# Nanobody variants against a Streptomyces acyl carrier protein

Target, acyl carrier protein from Streptomyces: MDACVDAARHVQDVLMQHFGIDPQSVPADTPLHQLRMDSLALEELRVIIEERMAIDLDDVHLTSRHTLAQLIDLVGIKAAM

Starting nanobody, numbered sequentially along the chain: QVQLVESGGGLVQAGGSLRLSCAASGFTFRIFVFNWFRRAPGKEREFVAAISLELGLEFYTDSVQGRFTISRDHAKNTVSLQMNSLRPEDTAVYYCAALAREDFQYTHYWGQGTRVTVSA

A model of the two together, with the target as the first chain:
């Protein structure tokens, strides 16, 4: 199974299961703040992803202005490293 | 039909340079990430570099940082890997890959690879 494809699926699962956000209900270009993701929610999301996938997201500062696509890109790249 | 075609591999002496290219064609979906991976003889395939079109950022594995540069030519729909200060340890088959989205499905497409040999 491809690590980048698996990472994209895992991010979508985390959003749905832990935050109640259905990624398929919004365009991928949707900023995270439009999904009610404040700074505390983003930090929680980051920790969950890092733990589940054993990756380090520290070198890119995620903010609520980033989009769903940007989040998935980052996680996929880090999972492949 | 989706296709990634690598070129630019070859034999080069240590300390030399090569520029790999990857031409993408047949994509009807937006490509979000281009990657380069490599597989050295007797080793597992490893990540080399990536460029995220959404983030506008480049990522490199530690062993190539400062020596390799990934870049994209939007007009030609190609991605390149400039490899400088090559070492024998860089000998591998190099693969281009692209991450694309169709609706809400992400697919990673792979090229067939181009061989790079770095002699001492």
């Amino acid at each position: 199974m491809d690590a980048c494809v698996d990472a994209a699926r895992h991010v979508q699962d985390v959003l749905m299961q832990h935050f109640g956000i259905d990624p398929q209900s919004v365009p991928a270009d949707t900023p995270l703040h439009q999904l009610r993701m404040d700074s505390l929610a983003l930090e929680e999301l980051r920790v969950i992803i890092e733990e589940r996938m054993a990756i380090d997201l520290d070198d890119v500062h995620l903010t609520s202005r980033h989009t769903l696509a940007q989040l998935i890109d980052l996680v996929g790249i880090k999972a492949a490293m | 039909q989706v296709q990634l075609v690598e070129s630019g591999g070859g034999l080069v002496q240590a300390g030399g340079s090569l520029r790999l290219s990857c031409a993408a064609s047949g994509f009807t979906f937006r490509i979000f990430v281009f990657n380069w991976f490599r597989r050295a003889p007797g080793k597992e395939r490893e990540f080399v570099a990536a460029i995220s079109l959404e983030l506008g950022l480049e990522f490199y594995t530690d062993s190539v940082q400062g020596r390799f540069t990934i870049s994209r030519d939007h007009a030609k729909n190609t991605v390149s890997l400039q490899m400088n200060s090559l070492r024998p340890e860089d000998t591998a088959v190099y693969y281009c890959a692209a991450l694309a989205r169709e609706d809400f499905q992400y697919t990673h497409y792979w090229g067939q690879g181009t061989r790079v040999t770095v002699s001492a």

All structures and outcomes here are computed predictions, and none has been confirmed by experiment.

## E54→S

If E54→S is introduced, predicted binding stays about the same. In CDR2, E54 lies against target A69, Q70 and D73, with a backbone hydrogen bond to Q70. Serine keeps that bond, gives up the packing and takes over a hydrogen bond to target D73 from binder S52. The long side chain appears dispensable, but without a gain the starting design remains the parent sequence.

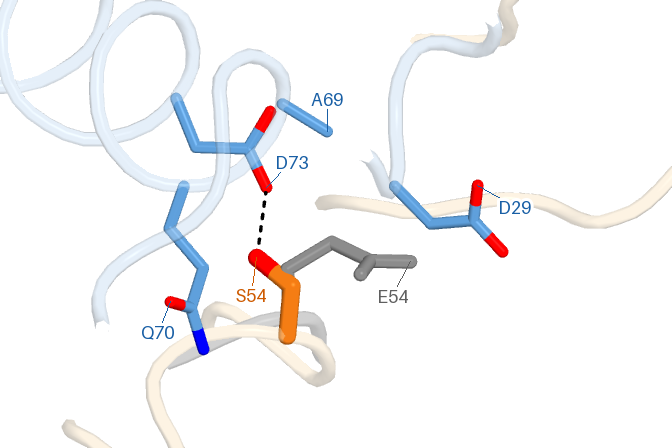
E54→S, with the old side chain in gray, the new one in orange and target D29, A69, Q70 and D73 in blue. Throughout, dashed lines are the polar contacts of just the one model drawn; the text counts only contacts that most of the models share.

## F59→R

Our model suggests that F59→R severely hinders recognition of the target. This CDR2 ring covers a mostly hydrophobic patch formed by target V60, L74, I77 and K78. The variant cannot be placed reliably, probably because a positive charge suits neither that surface nor the lysine. F59 is kept.

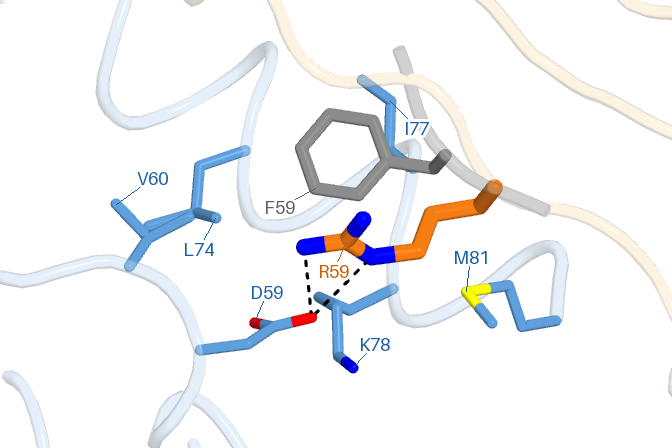
F59→R beside target V60, L74, I77 and K78.

## L55→H

With the parent sequence as the baseline, L55→H sharply lowers predicted affinity. L55 in CDR2 rests on Q70 and L74, one turn apart on a target helix. Histidine yields no dependable complex, and its rigid, polar ring may be a poor substitute for an aliphatic side chain here. Leucine stays.

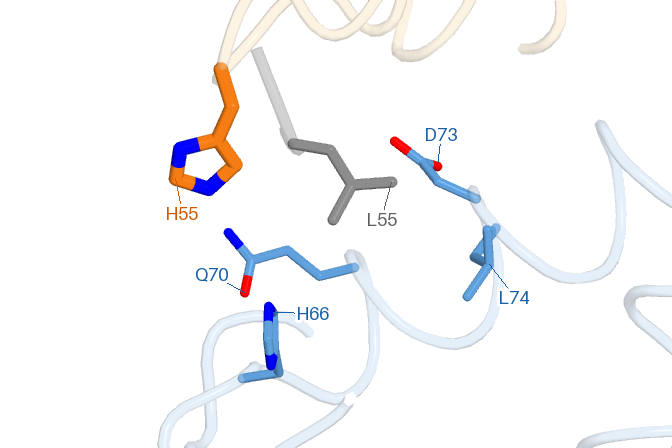
L55→H laid onto the parent's pose, with target H66, Q70, D73 and L74.

## V33→M

For V33→M, computed affinity shows a large improvement over the parent sequence. Both side chains at this CDR1 position touch target D73 and I77, so a change of partners does not explain the gain. The longer, flexible methionine may fill the space more closely. This variant becomes the parent sequence.

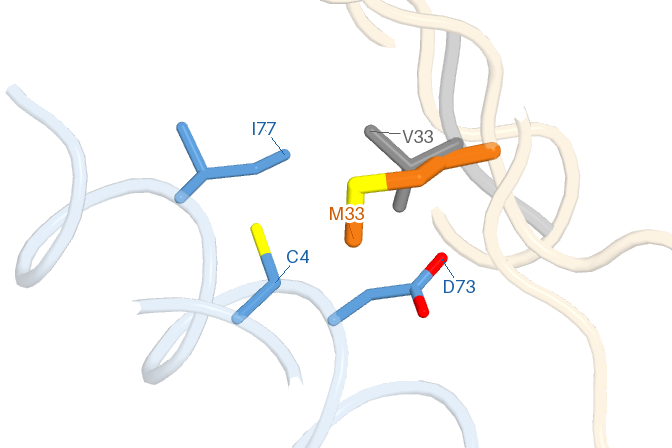
V33→M with target C4, D73 and I77.

## M33→S/E54→S

With M33→S/E54→S on the binder, modelled binding is about level with the parent sequence. Position 33 stops packing against target D73 and I77, while position 54 sheds both its packing and a negative charge close to target D29. Both serines hydrogen-bond to target D73. These bonds and the reduced repulsion plausibly offset the lost packing. Neither mutation is carried forward.

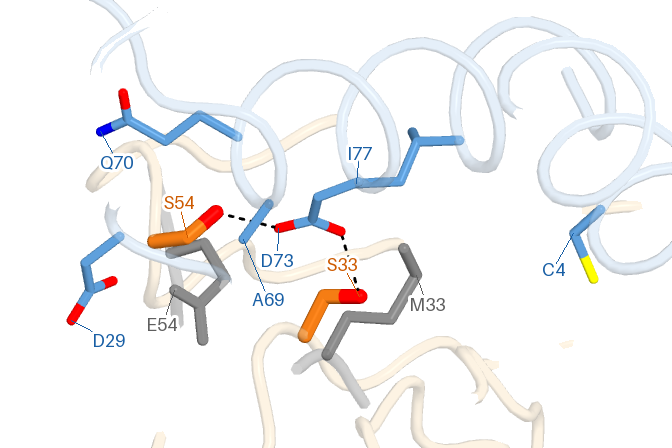
M33→S/E54→S with target D29, Q70, D73 and I77.

## R30→S/E54→S

Were the binder to take on R30→S/E54→S, the expected result would be weaker binding. R30 in CDR1 forms a salt bridge with target D29, whereas S30 finds no lasting partner. S54 again hydrogen-bonds to target Q70 and D73. Since E54→S alone is neutral in the starting design, the missing salt bridge is the likelier cause. The parent sequence stands.

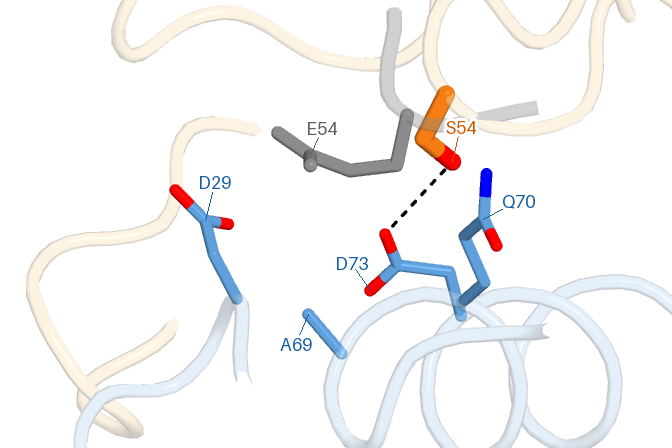
The E54→S mutation of this pair, with target D29, A69, Q70 and D73.

## R101→I/F104→S

If R101→I/F104→S is introduced, the prediction is a severe impairment of binding. These CDR3 residues lean on target A28 and Q24, respectively, and the variant has no trustworthy placement. Shortening both side chains may take away support for the loop, although their effects cannot be separated. Both mutations are dropped.

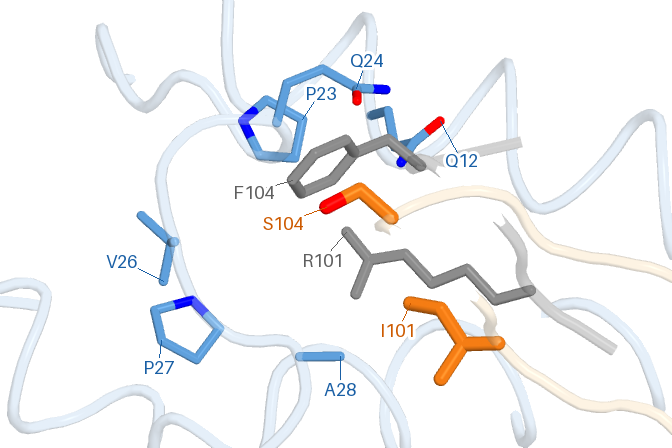
R101→I/F104→S near target P23, Q24, V26 and A28.

## L55→F

The model suggests that L55→F greatly hinders recognition of the target. Leucine fits against target Q70 and L74, but phenylalanine leaves the binding geometry unresolved. Taken with the histidine variant, this implies that shape matters at this site and that hydrophobicity alone is insufficient. L55 is retained.

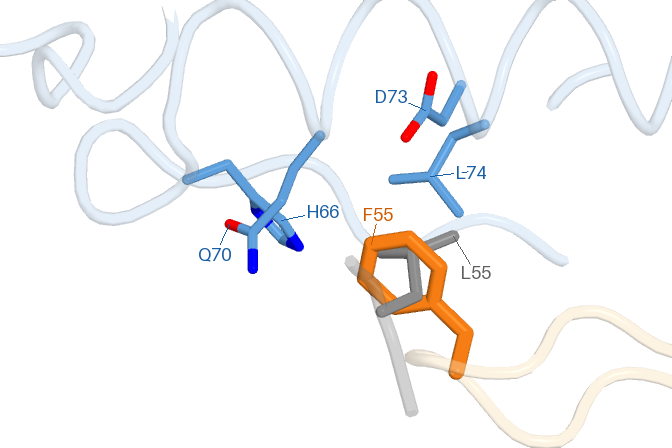
L55→F with target H66, Q70, D73 and L74.

## S52→H/E54→D

Relative to the parent sequence, S52→H/E54→D lowers computed affinity. In CDR2, H52 preserves serine's hydrogen bond and packing with target D73, but the shorter D54 loses glutamate's hold on target A69, Q70 and D73. The binder shifts, and its R30 salt bridge to target D29 breaks. Either added bulk at 52 or reduced reach at 54 could be responsible, and the pair is set aside.

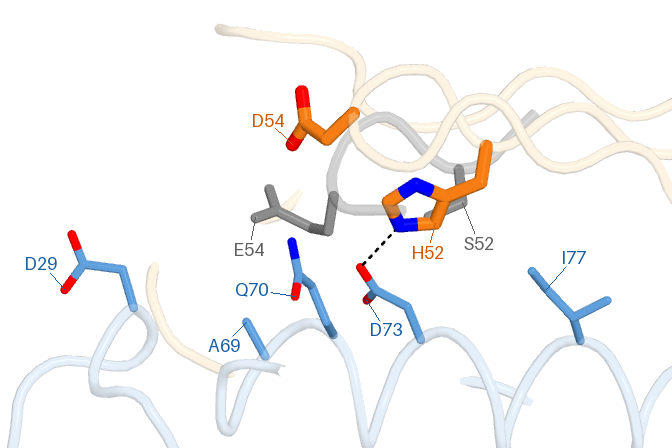
S52→H/E54→D with target D29, A69, Q70 and D73.

## E54→D/L55→R

For E54→D/L55→R, predicted affinity declines steeply from the parent sequence. The original residues together cover target A69, Q70, D73 and L74, while the variant's contacts are too uncertain to describe. The result fits the sensitivity of binder position 55, though aspartate at 54 may contribute. The parent sequence is unchanged.

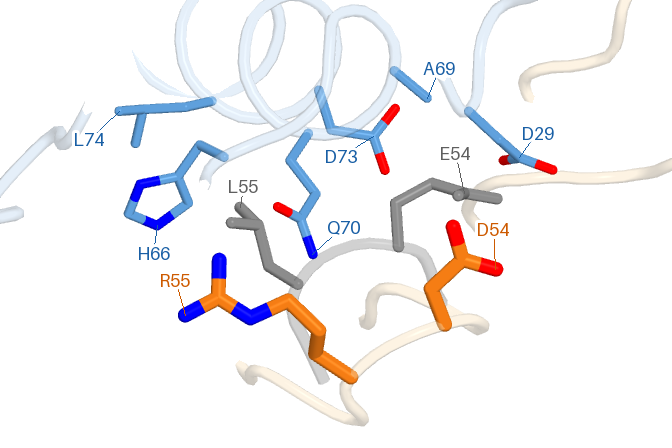
E54→D/L55→R laid onto the parent's pose, with target D29, Q70, D73 and L74.

## A50→I/R101→V

With A50→I/R101→V on the binder, modelled binding is far below that of the parent sequence. A50 in CDR2 sits against target I77, and binder R101 against target A28. No reliable complex emerges for the variant. Isoleucine may crowd a space suited to alanine, or valine may lack arginine's reach. Neither is adopted.

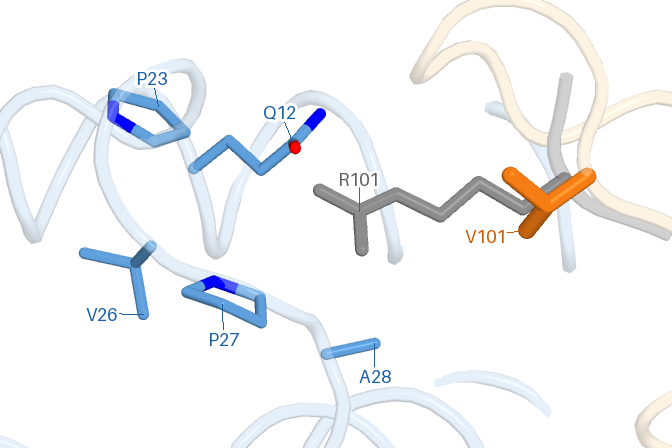
The R101→V mutation laid onto the parent's pose, with target V26, P27 and A28.

## L99→F/T107→Y

Were the binder to take on L99→F/T107→Y, the predicted result would be improved binding. In CDR3, L99 touches only target C4, whereas F99 spans C4, V5 and I72. Position 107 merely grazes target V5 with either side chain. Elsewhere, binder M33 gains target C4 and binder Y106 gains target Q12, while binder F59 loses target L74. Broader hydrophobic coverage by F99 is a plausible reason, though neither mutation is tested alone. Both enter the parent sequence.

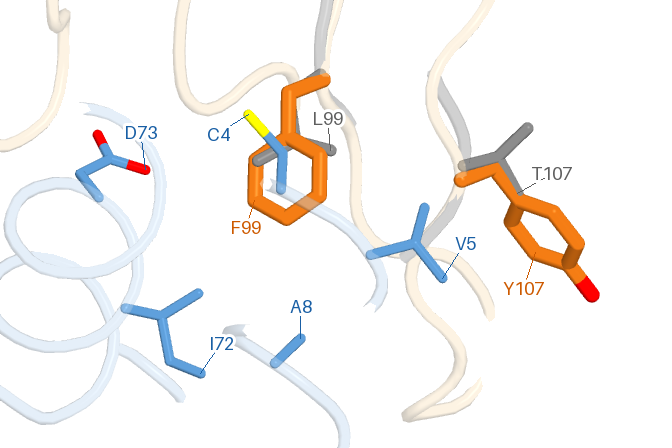
L99→F/T107→Y with target C4, V5, A8 and I72.

## F32→L

If F32→L is introduced, binding is expected to be heavily impaired. F32 in CDR1 reaches target A28, A69 and D73, of which leucine retains only D73. The binder moves, separating its R30 from target D29 and its F37 from target A80, and bringing its E54 near the like charge of target D73. The ring seems to steady the orientation in this background, and it is kept.

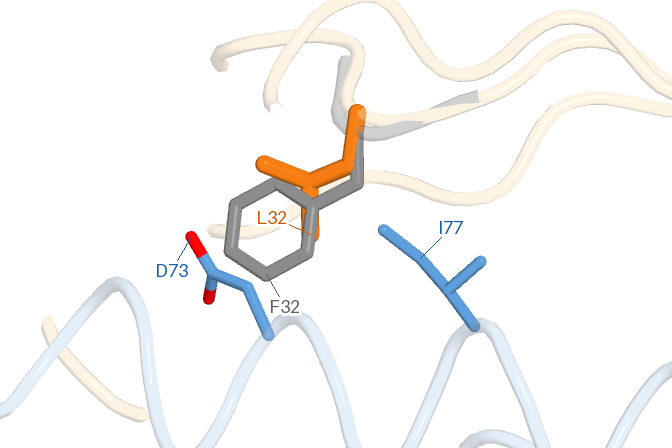
F32→L with the old binder laid onto the new pose, beside target D73 and I77.

## L55→V/F99→N/Y106→F

Our model indicates that L55→V/F99→N/Y106→F strongly hinders recognition. V55 still meets target Q70 and L74. The polar N99, however, only brushes target C4 and leaves V5 and I72, while F106 in CDR3 holds target I72 but loses A8 and Q12. The salt bridge from binder R30 also disappears. Thinner CDR3 packing is a likely cause, but no single mutation can be blamed. The variant is discarded.

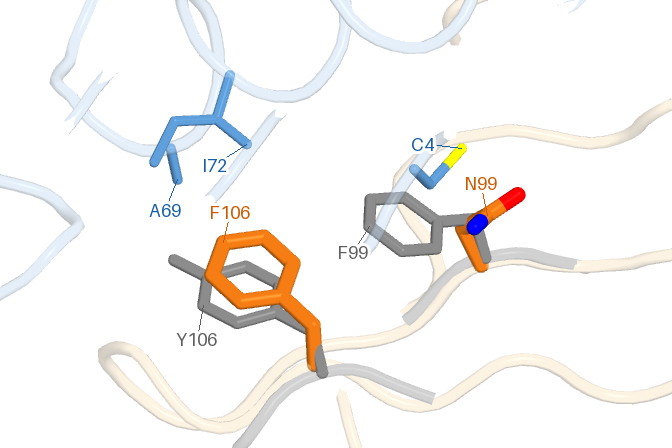
F99→N/Y106→F with the old binder laid onto the new pose, beside target C4, A69 and I72.

## F32→L/M33→S/H108→S

With the parent sequence as the baseline, F32→L/M33→S/H108→S raises predicted affinity. L32 again touches only target D73. S33 trades packing against target C4, D73 and I77 for a hydrogen bond to D73, and S108 in CDR3 keeps the hydrogen bond to target D2 without histidine's packing against D2 and C4. Binder L57 and F59 gain contact with target V60, and F59 regains target L74, although a few contacts elsewhere lapse.

Because F32→L alone is strongly unfavorable, its effect appears to depend on the accompanying mutations. Smaller side chains may together let CDR2 settle onto the hydrophobic patch. All three are carried forward.

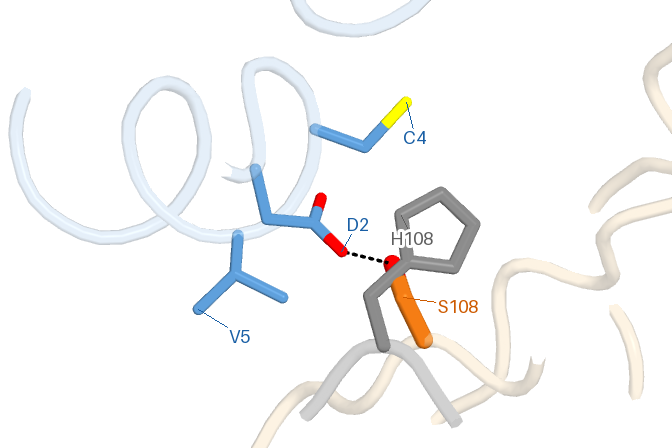
The H108→S mutation of this variant, with target D2, C4 and V5.

## S33→Y/F104→L

For S33→Y/F104→L, computed affinity shows a large decline from the parent sequence. Y33 lies against target C4, D73 and I77 but lacks serine's hydrogen bond. L104 keeps target Q24 while losing V26 and a backbone hydrogen bond to Q12. A salt bridge from binder R101 to target D29 also goes. Excess bulk at 33 and a looser CDR3 are both possible causes. Neither mutation is kept.

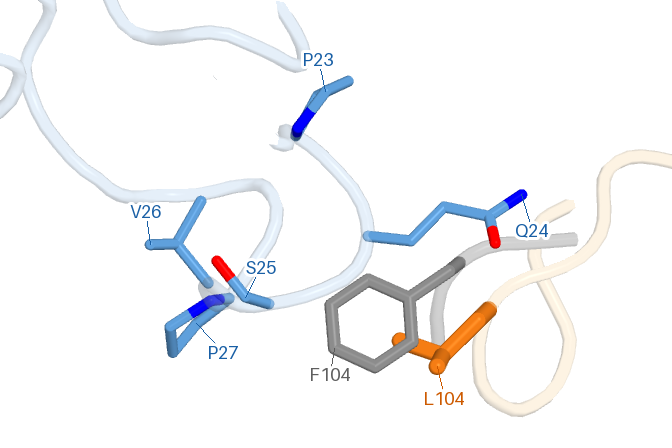
The F104→L mutation of this pair, with target P23, Q24 and V26.

## What the predictions favor

The best design overall carries F32→L/V33→S/L99→F/T107→Y/H108→S and is predicted to bind far better than the starting nanobody, with a confidently modelled interface.

Final sequence: QVQLVESGGGLVQAGGSLRLSCAASGFTFRILSFNWFRRAPGKEREFVAAISLELGLEFYTDSVQGRFTISRDHAKNTVSLQMNSLRPEDTAVYYCAAFAREDFQYYSYWGQGTRVTVSA

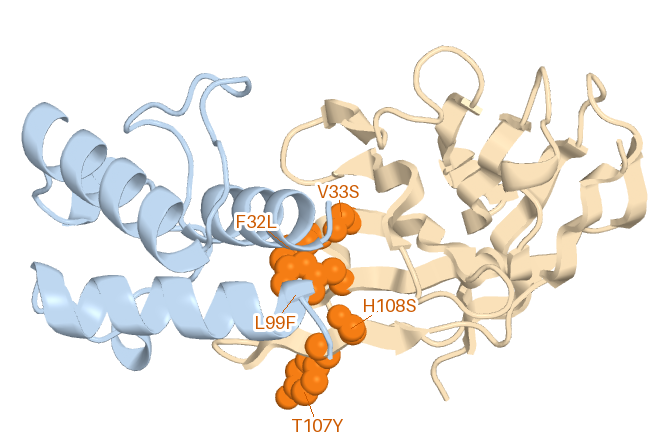
The final complex, with the target in pale blue, the binder in pale orange and side chains that differ from the start as orange spheres.

The predictions favor hydrophobic coverage of target V60, L74, I77, A80 and M81, supplied by binder L55, L57, F59 and the small A50, together with framework F37 and F47. Next to this patch, target D73 accepts hydrogen bonds from binder S33 and S52. Methionine also serves well at 33 when F32 is present.

In CDR3, aromatic side chains are favored: F99 over target C4, V5 and I72, Y106 over target A8 and I72, and F104 over target Q24 and V26. Binder R30 and R101 supply positive charge for target D29, while binder S108 and W110 hydrogen-bond to target D2. Support for the CDR3 and arginine choices comes from contacts and combined mutations, so it is less certain residue by residue.

The changes to avoid, according to the models, are arginine at binder position 59, rings at 55, and combinations that remove either arginine or shrink the aromatics at 99, 104 and 106. Binder position 54 tolerates serine, whereas both variants containing aspartate there fare worse. Leucine at 32 is unfavorable alone and is favored only in the variant that also carries serines at 33 and 108.